A nanobody mutant series against a bacterial cupin

Target, a bacterial cupin: MAHEHAQPGVVLDLNTFGGSTSTAVVKEKNFEVIRIVVEAGKPIPPHKVEGPITVQCLSGRCTFFVGEEPRELVSGSWLYLTGGTIHALESEENAILLVSILFNRTD

Starting nanobody, numbered sequentially along its chain: QLQLVESGGGLVQAGGSLRLSCTASGSVYIMGWFRQGPGKEREFVAVIQWENGDTTYVDSVKGRFTISRDNAKNTLYLQMNSLKSEDTAVYYCAANLYYFEPMGYWGKGTRVTVSS

Structure prediction before any mutation:
């Protein structure tokens, strides 16, 4: 049974979680975690977010662009970006990523 | 279903200007413009992140094109100045609804022709 979001302190098995649709795992005021389903041939456009992000490839293979520089991600690959770094994503095969986004919220 | 409706395409002489518009029927996270020239694959032109107004452009249009939004009208604009023949294309409005989501919503396109 799929859950919309993880619960604090409750273990979630990402190997058994989810379906074919990208899903937020955590939505908190100061951070979000998203399980991203990358479909072959469907790019994510160049963009930036204010806070840092981390990207982990859970399965498959894709090309992650840091600015214009390609980085190949395979299962087990991980990288992070500081806030404001332009990034994009392309893939010729399906992949699943786990992305964390940290926000600079002072309210 | 989110609907995107473009307008503003036409025929213009090289060096001229044109403004494209795209109205969205609902909330968006990123909206932007892609274009497909004759015999070419569709390419990224510019995007704007709706909430904060941050913009990103392909290098070939920097300094000539300006993407902007009007939140009250839920409308995206592309001001195209100093147009060149290589800017001839069908321009598509596109949008997504969430972080790190592919562009899943596309307009029908508006044709821009730049004559020498």
């Amino acid at each position: 049974m799929a859950h919309e979001h993880a619960q604090p302190g409750v273990v979630l098995d990402l190997n058994t979680f989810g379906g074919s649709t990208s899903t937020a795992v955590v939505k908190e005021k100061n951070f979000e975690v998203i399980r991203i389903v990358v479909e072959a041939g469907k790019p994510i456009p160049p963009h930036k977010v204010e806070g840092p992000i981390t990207v982990q490839c859970l399965s498959g293979r894709c090309t992650f662009f840091v600015g214009e520089e390609p980085r190949e991600l395979v299962s087990g690959s991980w990288l992070y970006l500081t806030g404001g770094t332009i990034h994009a994503l392309e893939s010729e095969e399906n992949a699943i990523l786990l992305v964390s986004i940290l926000f600079n919220r002072t309210d | 279903q989110l609907q995107l409706v473009e307008s503003g395409g036409g025929l213009v002489q090289a060096g001229g200007s044109l403004r494209l518009s795209c109205t969205a029927s609902g909330s968006v996270y990123i909206m932007g413009w892609f274009r497909q020239g004759p015999g070419k694959e569709r390419e990224f032109v510019a995007v704007i992140q709706w909430e904060n107004g941050d913009t990103t452009y392909v290098d070939s249009v920097k300094g000539r094109f300006t993407i902007s939004r009007d939140n009250a009208k839920n409308t995206l604009y592309l001001q195209m100045n100093s147009l060149k023949s290589e800017d001839t294309a069908v321009y598509y409005c596109a949008a997504n609804l969430y972080y790190f989501e592919p562009m899943g919503y596309w307009g029908k396109g508006t044709r821009v022709t730049v004559s020498s």

All structures and binding outcomes described here were predicted by computation rather than measured.

1. F100Y added a hydroxyl to the nanobody's Phe100, which sat in a pocket formed by target Ile36, Ile44, His47, Ile53, His87 and Val99. Predicted affinity increased, and this mutant became the working design. Tyr100 exchanged target Ile44 and Ile53 for Ile34 and Leu89, and hydrogen-bonded to His87 and, through its backbone, Ser22. The hydroxyl probably suited a pocket with histidines among its hydrophobic walls.

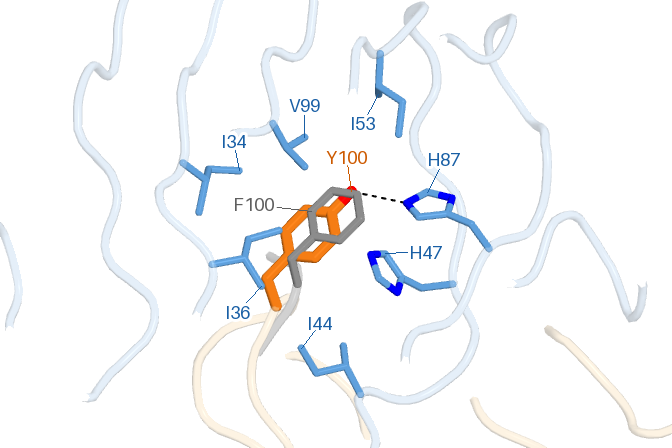
F100Y, with the old side chain gray, the new one orange, and target residues including Ile34, Ile36 and His87 blue. In every panel, a dashed line is a polar contact in that particular model; the discussion ignores those that don't recur across predictions.

2. Y99P replaced the binder's Tyr99, which hydrogen-bonded to target Glu32 and lay against Ile34 and Ile101. The change was predicted to be harmless but offered no gain, so Tyr99 stayed. Proline touched only target Ile34, suggesting that the tyrosine's other contacts contributed little.

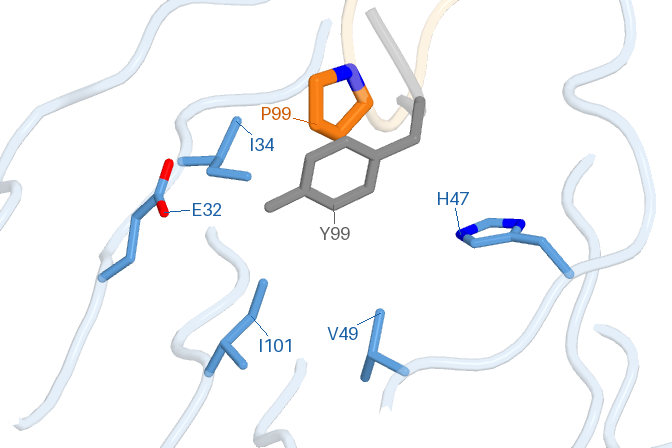
Y99P beside target Glu32, Ile34 and Ile101.

3. M103Y put an aromatic ring in place of binder Met103, which rested on target Pro45. Predicted affinity was essentially unchanged, and methionine was retained. Tyrosine covered the same proline. Elsewhere, gains that included a salt bridge from binder Asp54 to target Lys48 may have been offset by lost contacts with target Pro46 and Ile86.

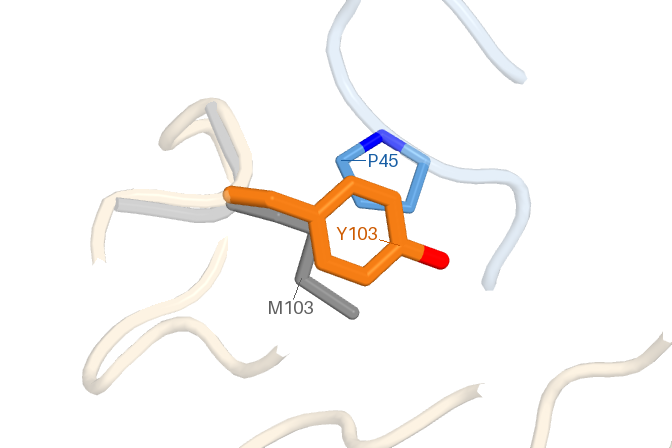
M103Y next to target Pro45.

4. Y98K changed binder Tyr98, which touched target Ser22 and Ile34 and hydrogen-bonded to Glu32. This was predicted to strengthen binding and was carried forward. Lys98 had no stable target partner, although neighboring Tyr99 gained packing against target Glu32. The contacts did not readily explain the improvement; longer-range attraction between the lysine and that glutamate was one possibility.

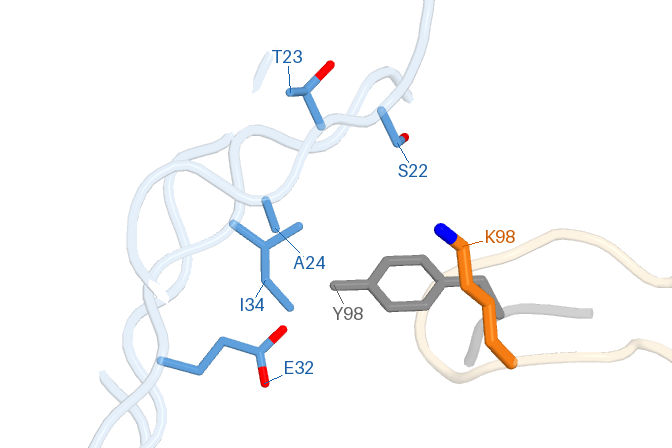
Y98K with target Ser22, Glu32 and Ile34.

5. Y99P was tried again, now beside Lys98, where binder Tyr99 hydrogen-bonded to target Glu32 and leaned on both it and Ile34. Predicted affinity stayed about level, and the working design kept tyrosine. Proline made no persistent target contact this time, further evidence that this side chain was dispensable.

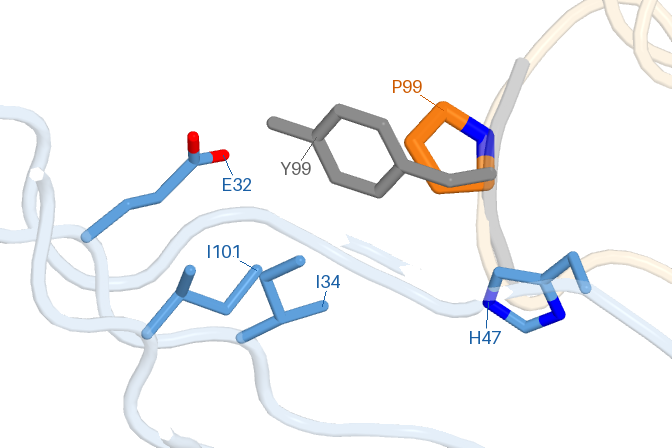
Y99P in the Lys98 background, near target Glu32, Ile34 and His47.

6. Q49D shortened and charged binder Gln49, which contacted target His47 and hydrogen-bonded to the backbone of Lys48. The change was predicted to destabilize the complex severely and was dropped. Aspartate held neither contact. It probably lacked the reach, and unlike glutamine its side chain could not donate a hydrogen bond.

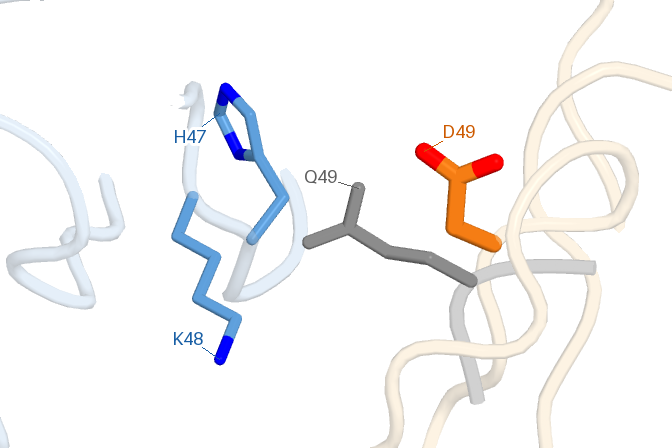
Q49D alongside target His47 and Lys48.

7. N96P altered binder Asn96, which only grazed target Pro45. Predicted affinity was far lower, so asparagine remained. No reliable binding arrangement emerged for the mutant. Proline restricts the backbone and removes its amide hydrogen, which may have distorted the start of the loop carrying Tyr100.

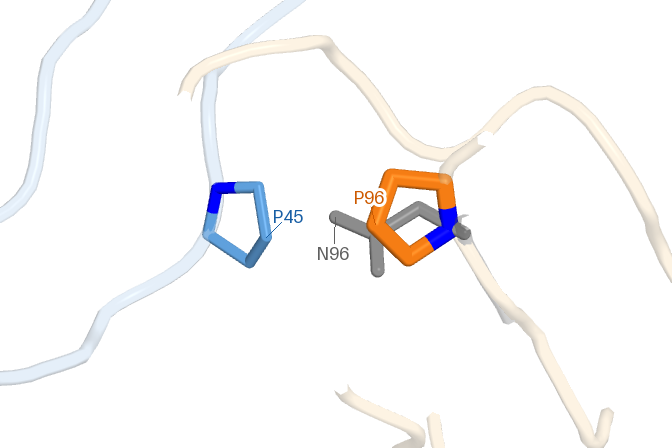
N96P near target Pro45.

8. Y100W enlarged binder Tyr100, which nestled among target Ile34, Ile36, His47, His87, Leu89 and Val99 and hydrogen-bonded to His87. Predicted affinity decreased, and the mutant was set aside. Tryptophan hydrogen-bonded to target His47 instead and reached Phe64 and Leu97, but left Ile34 and Leu89. The pocket seemed to admit the larger ring in a less favorable position.

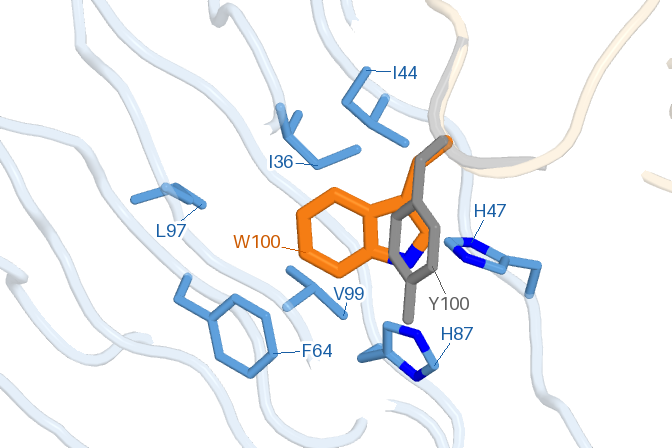
Y100W among target His47, Phe64, His87 and Leu97.

9. N52M replaced binder Asn52, which had no consistent contact with the target. Predicted affinity was much higher, and Met52 joined Tyr100 and Lys98 in the working design. Methionine lay against target Lys48 and Glu50, while binder Tyr29 gained a hydrogen bond to target His47. The longer, nonpolar side chain probably extended the interface by covering the hydrocarbon portions of those charged residues.

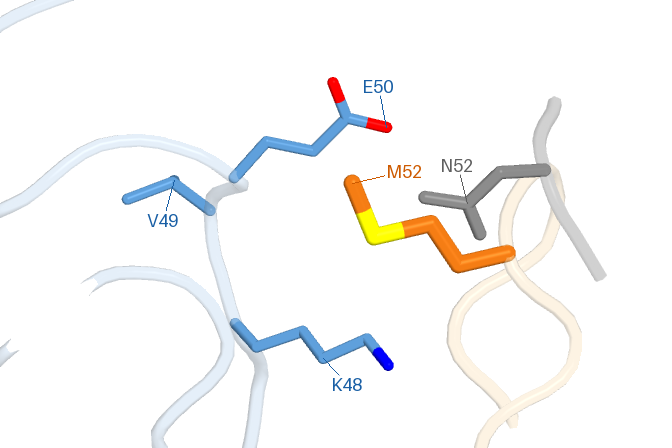
N52M beside target Lys48, Val49 and Glu50.

10. P102F substituted phenylalanine for binder Pro102, which touched target Lys42. It was predicted to be very harmful and was not kept. Phenylalanine still met that lysine, but binder Tyr29 and Gln49 both lost contact with target His47. Added bulk or the loss of proline's rigidity may have altered how the nanobody sat.

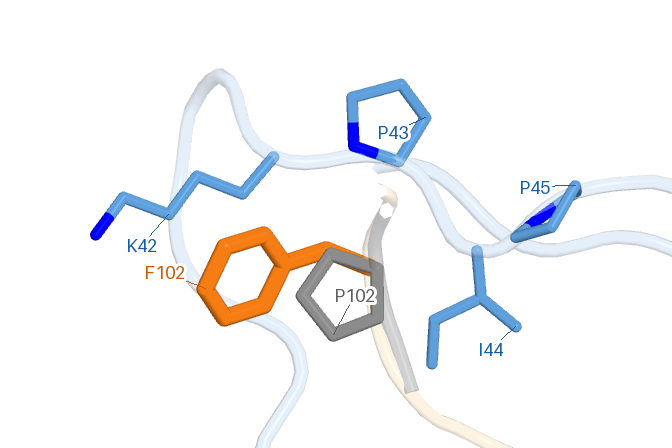
P102F along the target loop from Lys42 to Pro45.

11. Y100F removed the hydroxyl from binder Tyr100, still in its pocket and hydrogen-bonded to target His87. The reversal was predicted to weaken binding greatly, so tyrosine stayed. Phenylalanine lost that bond and traded target Ile34, Leu89 and Val99 for Ile44, Phe64 and Leu97. Binder Tyr29 also came away from target His47. The hydroxyl probably helped position the ring.

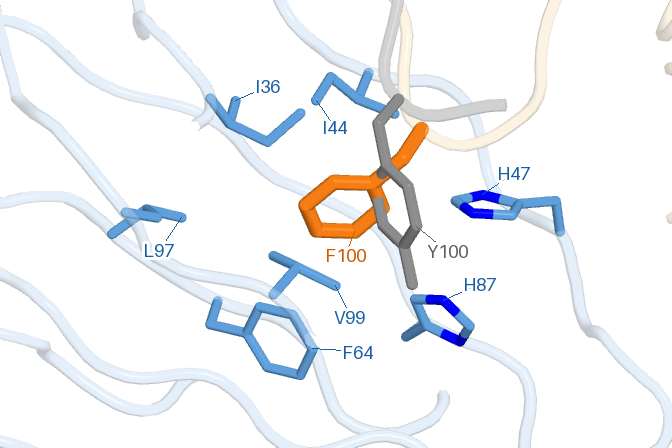
Y100F surrounded by target Ile36, Ile44, Phe64 and His87.

12. Y100H placed a smaller, more polar ring where binder Tyr100 contacted the target pocket's histidines and aliphatic side chains. Predicted affinity decreased sharply, and the change was discarded. The mutant could not be placed on the target with confidence. Hydrogen-bonding ability was apparently insufficient without enough hydrophobic surface.

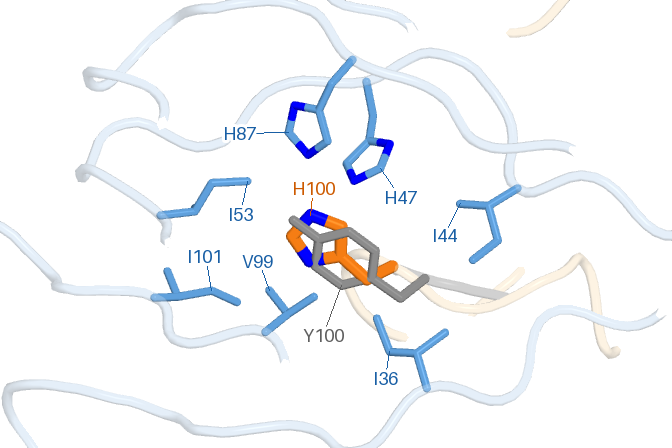
Y100H with target Ile36, His47, His87 and Val99.

13. P102M exchanged binder Pro102, lying against target Lys42, for a flexible side chain. This was predicted to destabilize the complex markedly, and proline was retained. Methionine kept target Lys42 and added Glu39, but binder Tyr29 again separated from target His47. Similar results with two differently shaped replacements suggested that proline's compact, constrained ring mattered more than extra contacts.

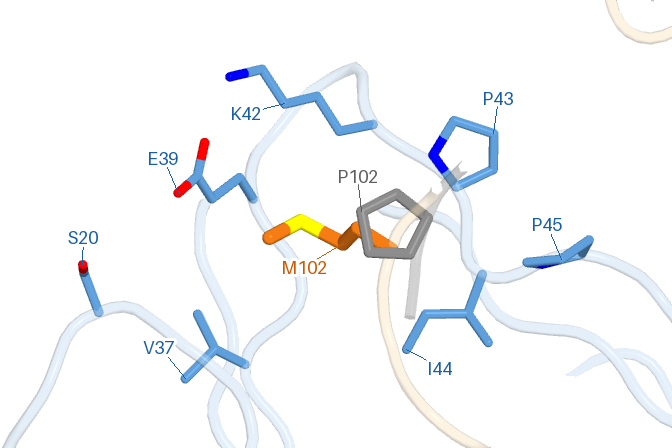
P102M near target Glu39, Lys42 and Pro43.

14. Y29F took the hydroxyl off binder Tyr29, which both lay against target His47 and hydrogen-bonded to it. Predicted affinity was lower, leaving the working design as it was. Phenylalanine preserved the packing without the hydrogen bond, whose loss was the likely cost.

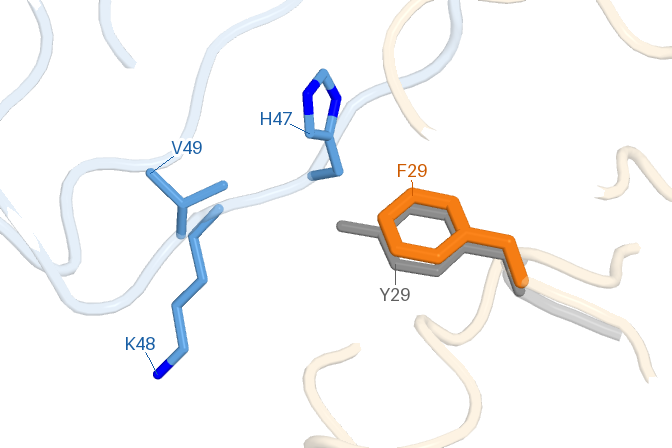
Y29F next to target His47, Lys48 and Val49.

15. Y29R swapped the same binder tyrosine, with its ring contact and hydrogen bond to target His47, for arginine. The change was predicted to be highly harmful and was rejected. The modelled complex was too uncertain to assign contacts. A flexible, positively charged side chain may have been a poor substitute for the ring, particularly near target Lys48.

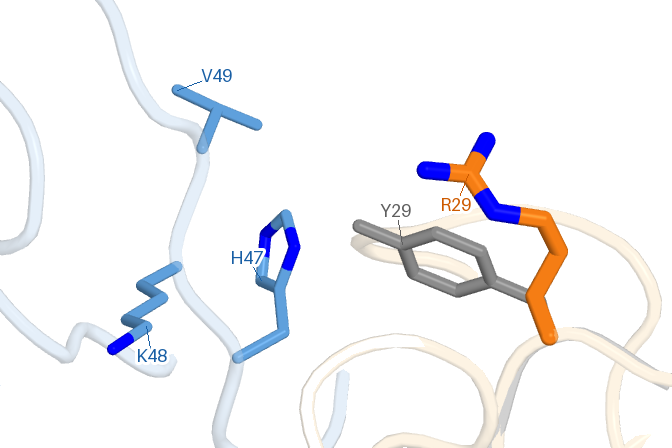
Y29R laid onto the working design's pose, with target His47, Lys48 and Val49.

16. Y100L put a branched aliphatic side chain in place of binder Tyr100, which spanned the target pocket from Ile34 to His87. Predicted affinity decreased steeply, so the change was not adopted. Leucine reached only target Ile36 and Ile44, and the nanobody shifted, pulling its Tyr29 off target His47. Hydrophobicity without tyrosine's length and polar tip seemed unable to anchor the interface.

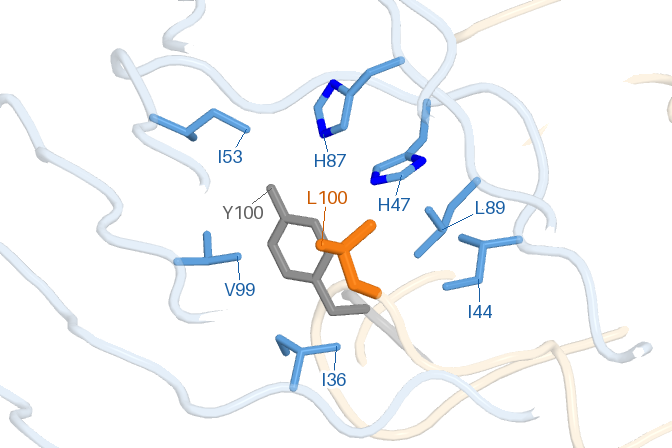
Y100L with target Ile36, Ile44, His87 and Leu89.

17. Y29L removed both the ring and the hydroxyl with which binder Tyr29 engaged target His47. It was predicted to weaken binding substantially, and Tyr29 remained. Leucine found no lasting target contact, and binder Tyr99 lost target Glu32 and Ile34. Since phenylalanine had cost less than leucine or arginine, the aromatic ring probably mattered in its own right.

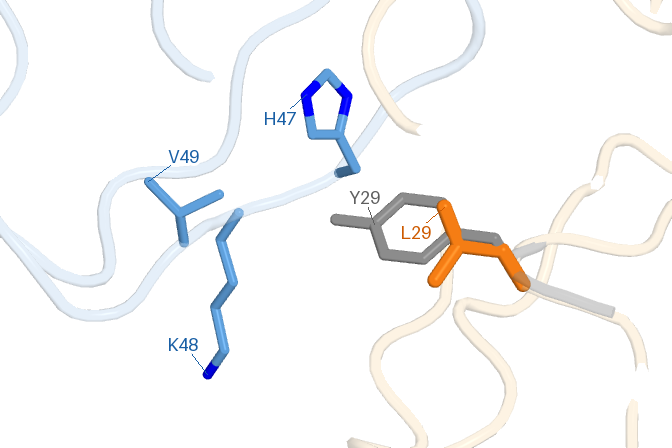
Y29L beside target His47, Lys48 and Val49.

18. T56F enlarged binder Thr56, which rested on target Pro46. Predicted affinity was lower, and threonine was kept. Phenylalanine contacted target Pro46, His47 and Ile86, but binder Tyr29 lost its hydrogen bond, and binder Val47 and Gln49 lost packing against target Pro46 and Lys48, respectively. The ring probably gained its contacts at its neighbors' expense.

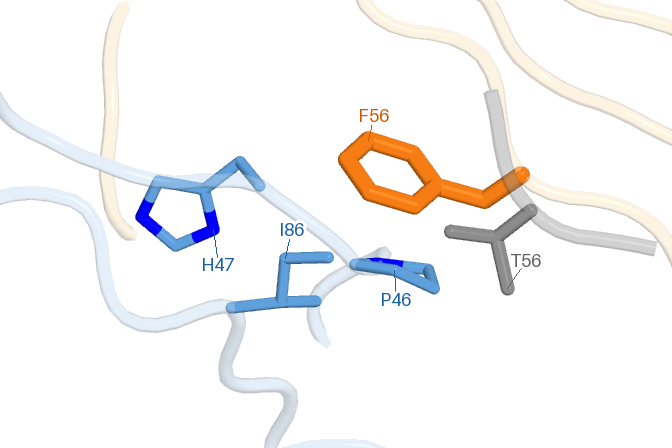
T56F against target Pro46, His47 and Ile86.

The best design overall was mutant 9, carrying N52M+Y98K+F100Y. Its predicted affinity was far higher than that of the starting nanobody, and its interface was modelled with confidence.

Final sequence: QLQLVESGGGLVQAGGSLRLSCTASGSVYIMGWFRQGPGKEREFVAVIQWEMGDTTYVDSVKGRFTISRDNAKNTLYLQMNSLKSEDTAVYYCAANLKYYEPMGYWGKGTRVTVSS

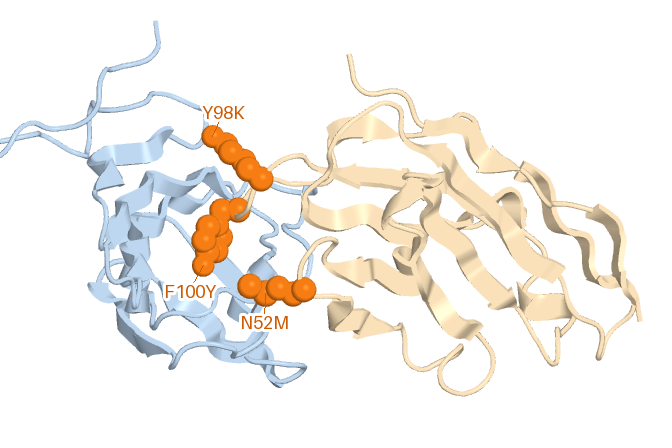
The whole final complex, with the target pale blue, the nanobody pale orange, and the side chains changed by N52M+Y98K+F100Y as orange spheres.

The predictions favored a binder that filled the cupin's pocket around His87 while holding the adjacent target loop from Lys42 to Glu50. Tyrosine at binder position 100 suited the pocket best, apparently by combining aromatic bulk with a well-placed hydrogen bond; tryptophan ranked lower, and phenylalanine, histidine and leucine far lower in the final background. Along the loop, the predictions favored tyrosine at binder position 29 for target His47, glutamine at 49 for the backbone of target Lys48, and methionine at 52 against target Lys48 and Glu50. Lysine was preferred to tyrosine at binder position 98 despite lacking a stable contact, while positions 99 and 103 tolerated the replacements tried.

The predictions argued against replacing the binder's Pro102 or introducing proline at 96, aspartate at 49, a nonaromatic residue at 29 or a bulky ring at 56. Extra local contacts did not ensure higher predicted affinity, especially when binder Tyr29 lost its hydrogen bond to target His47.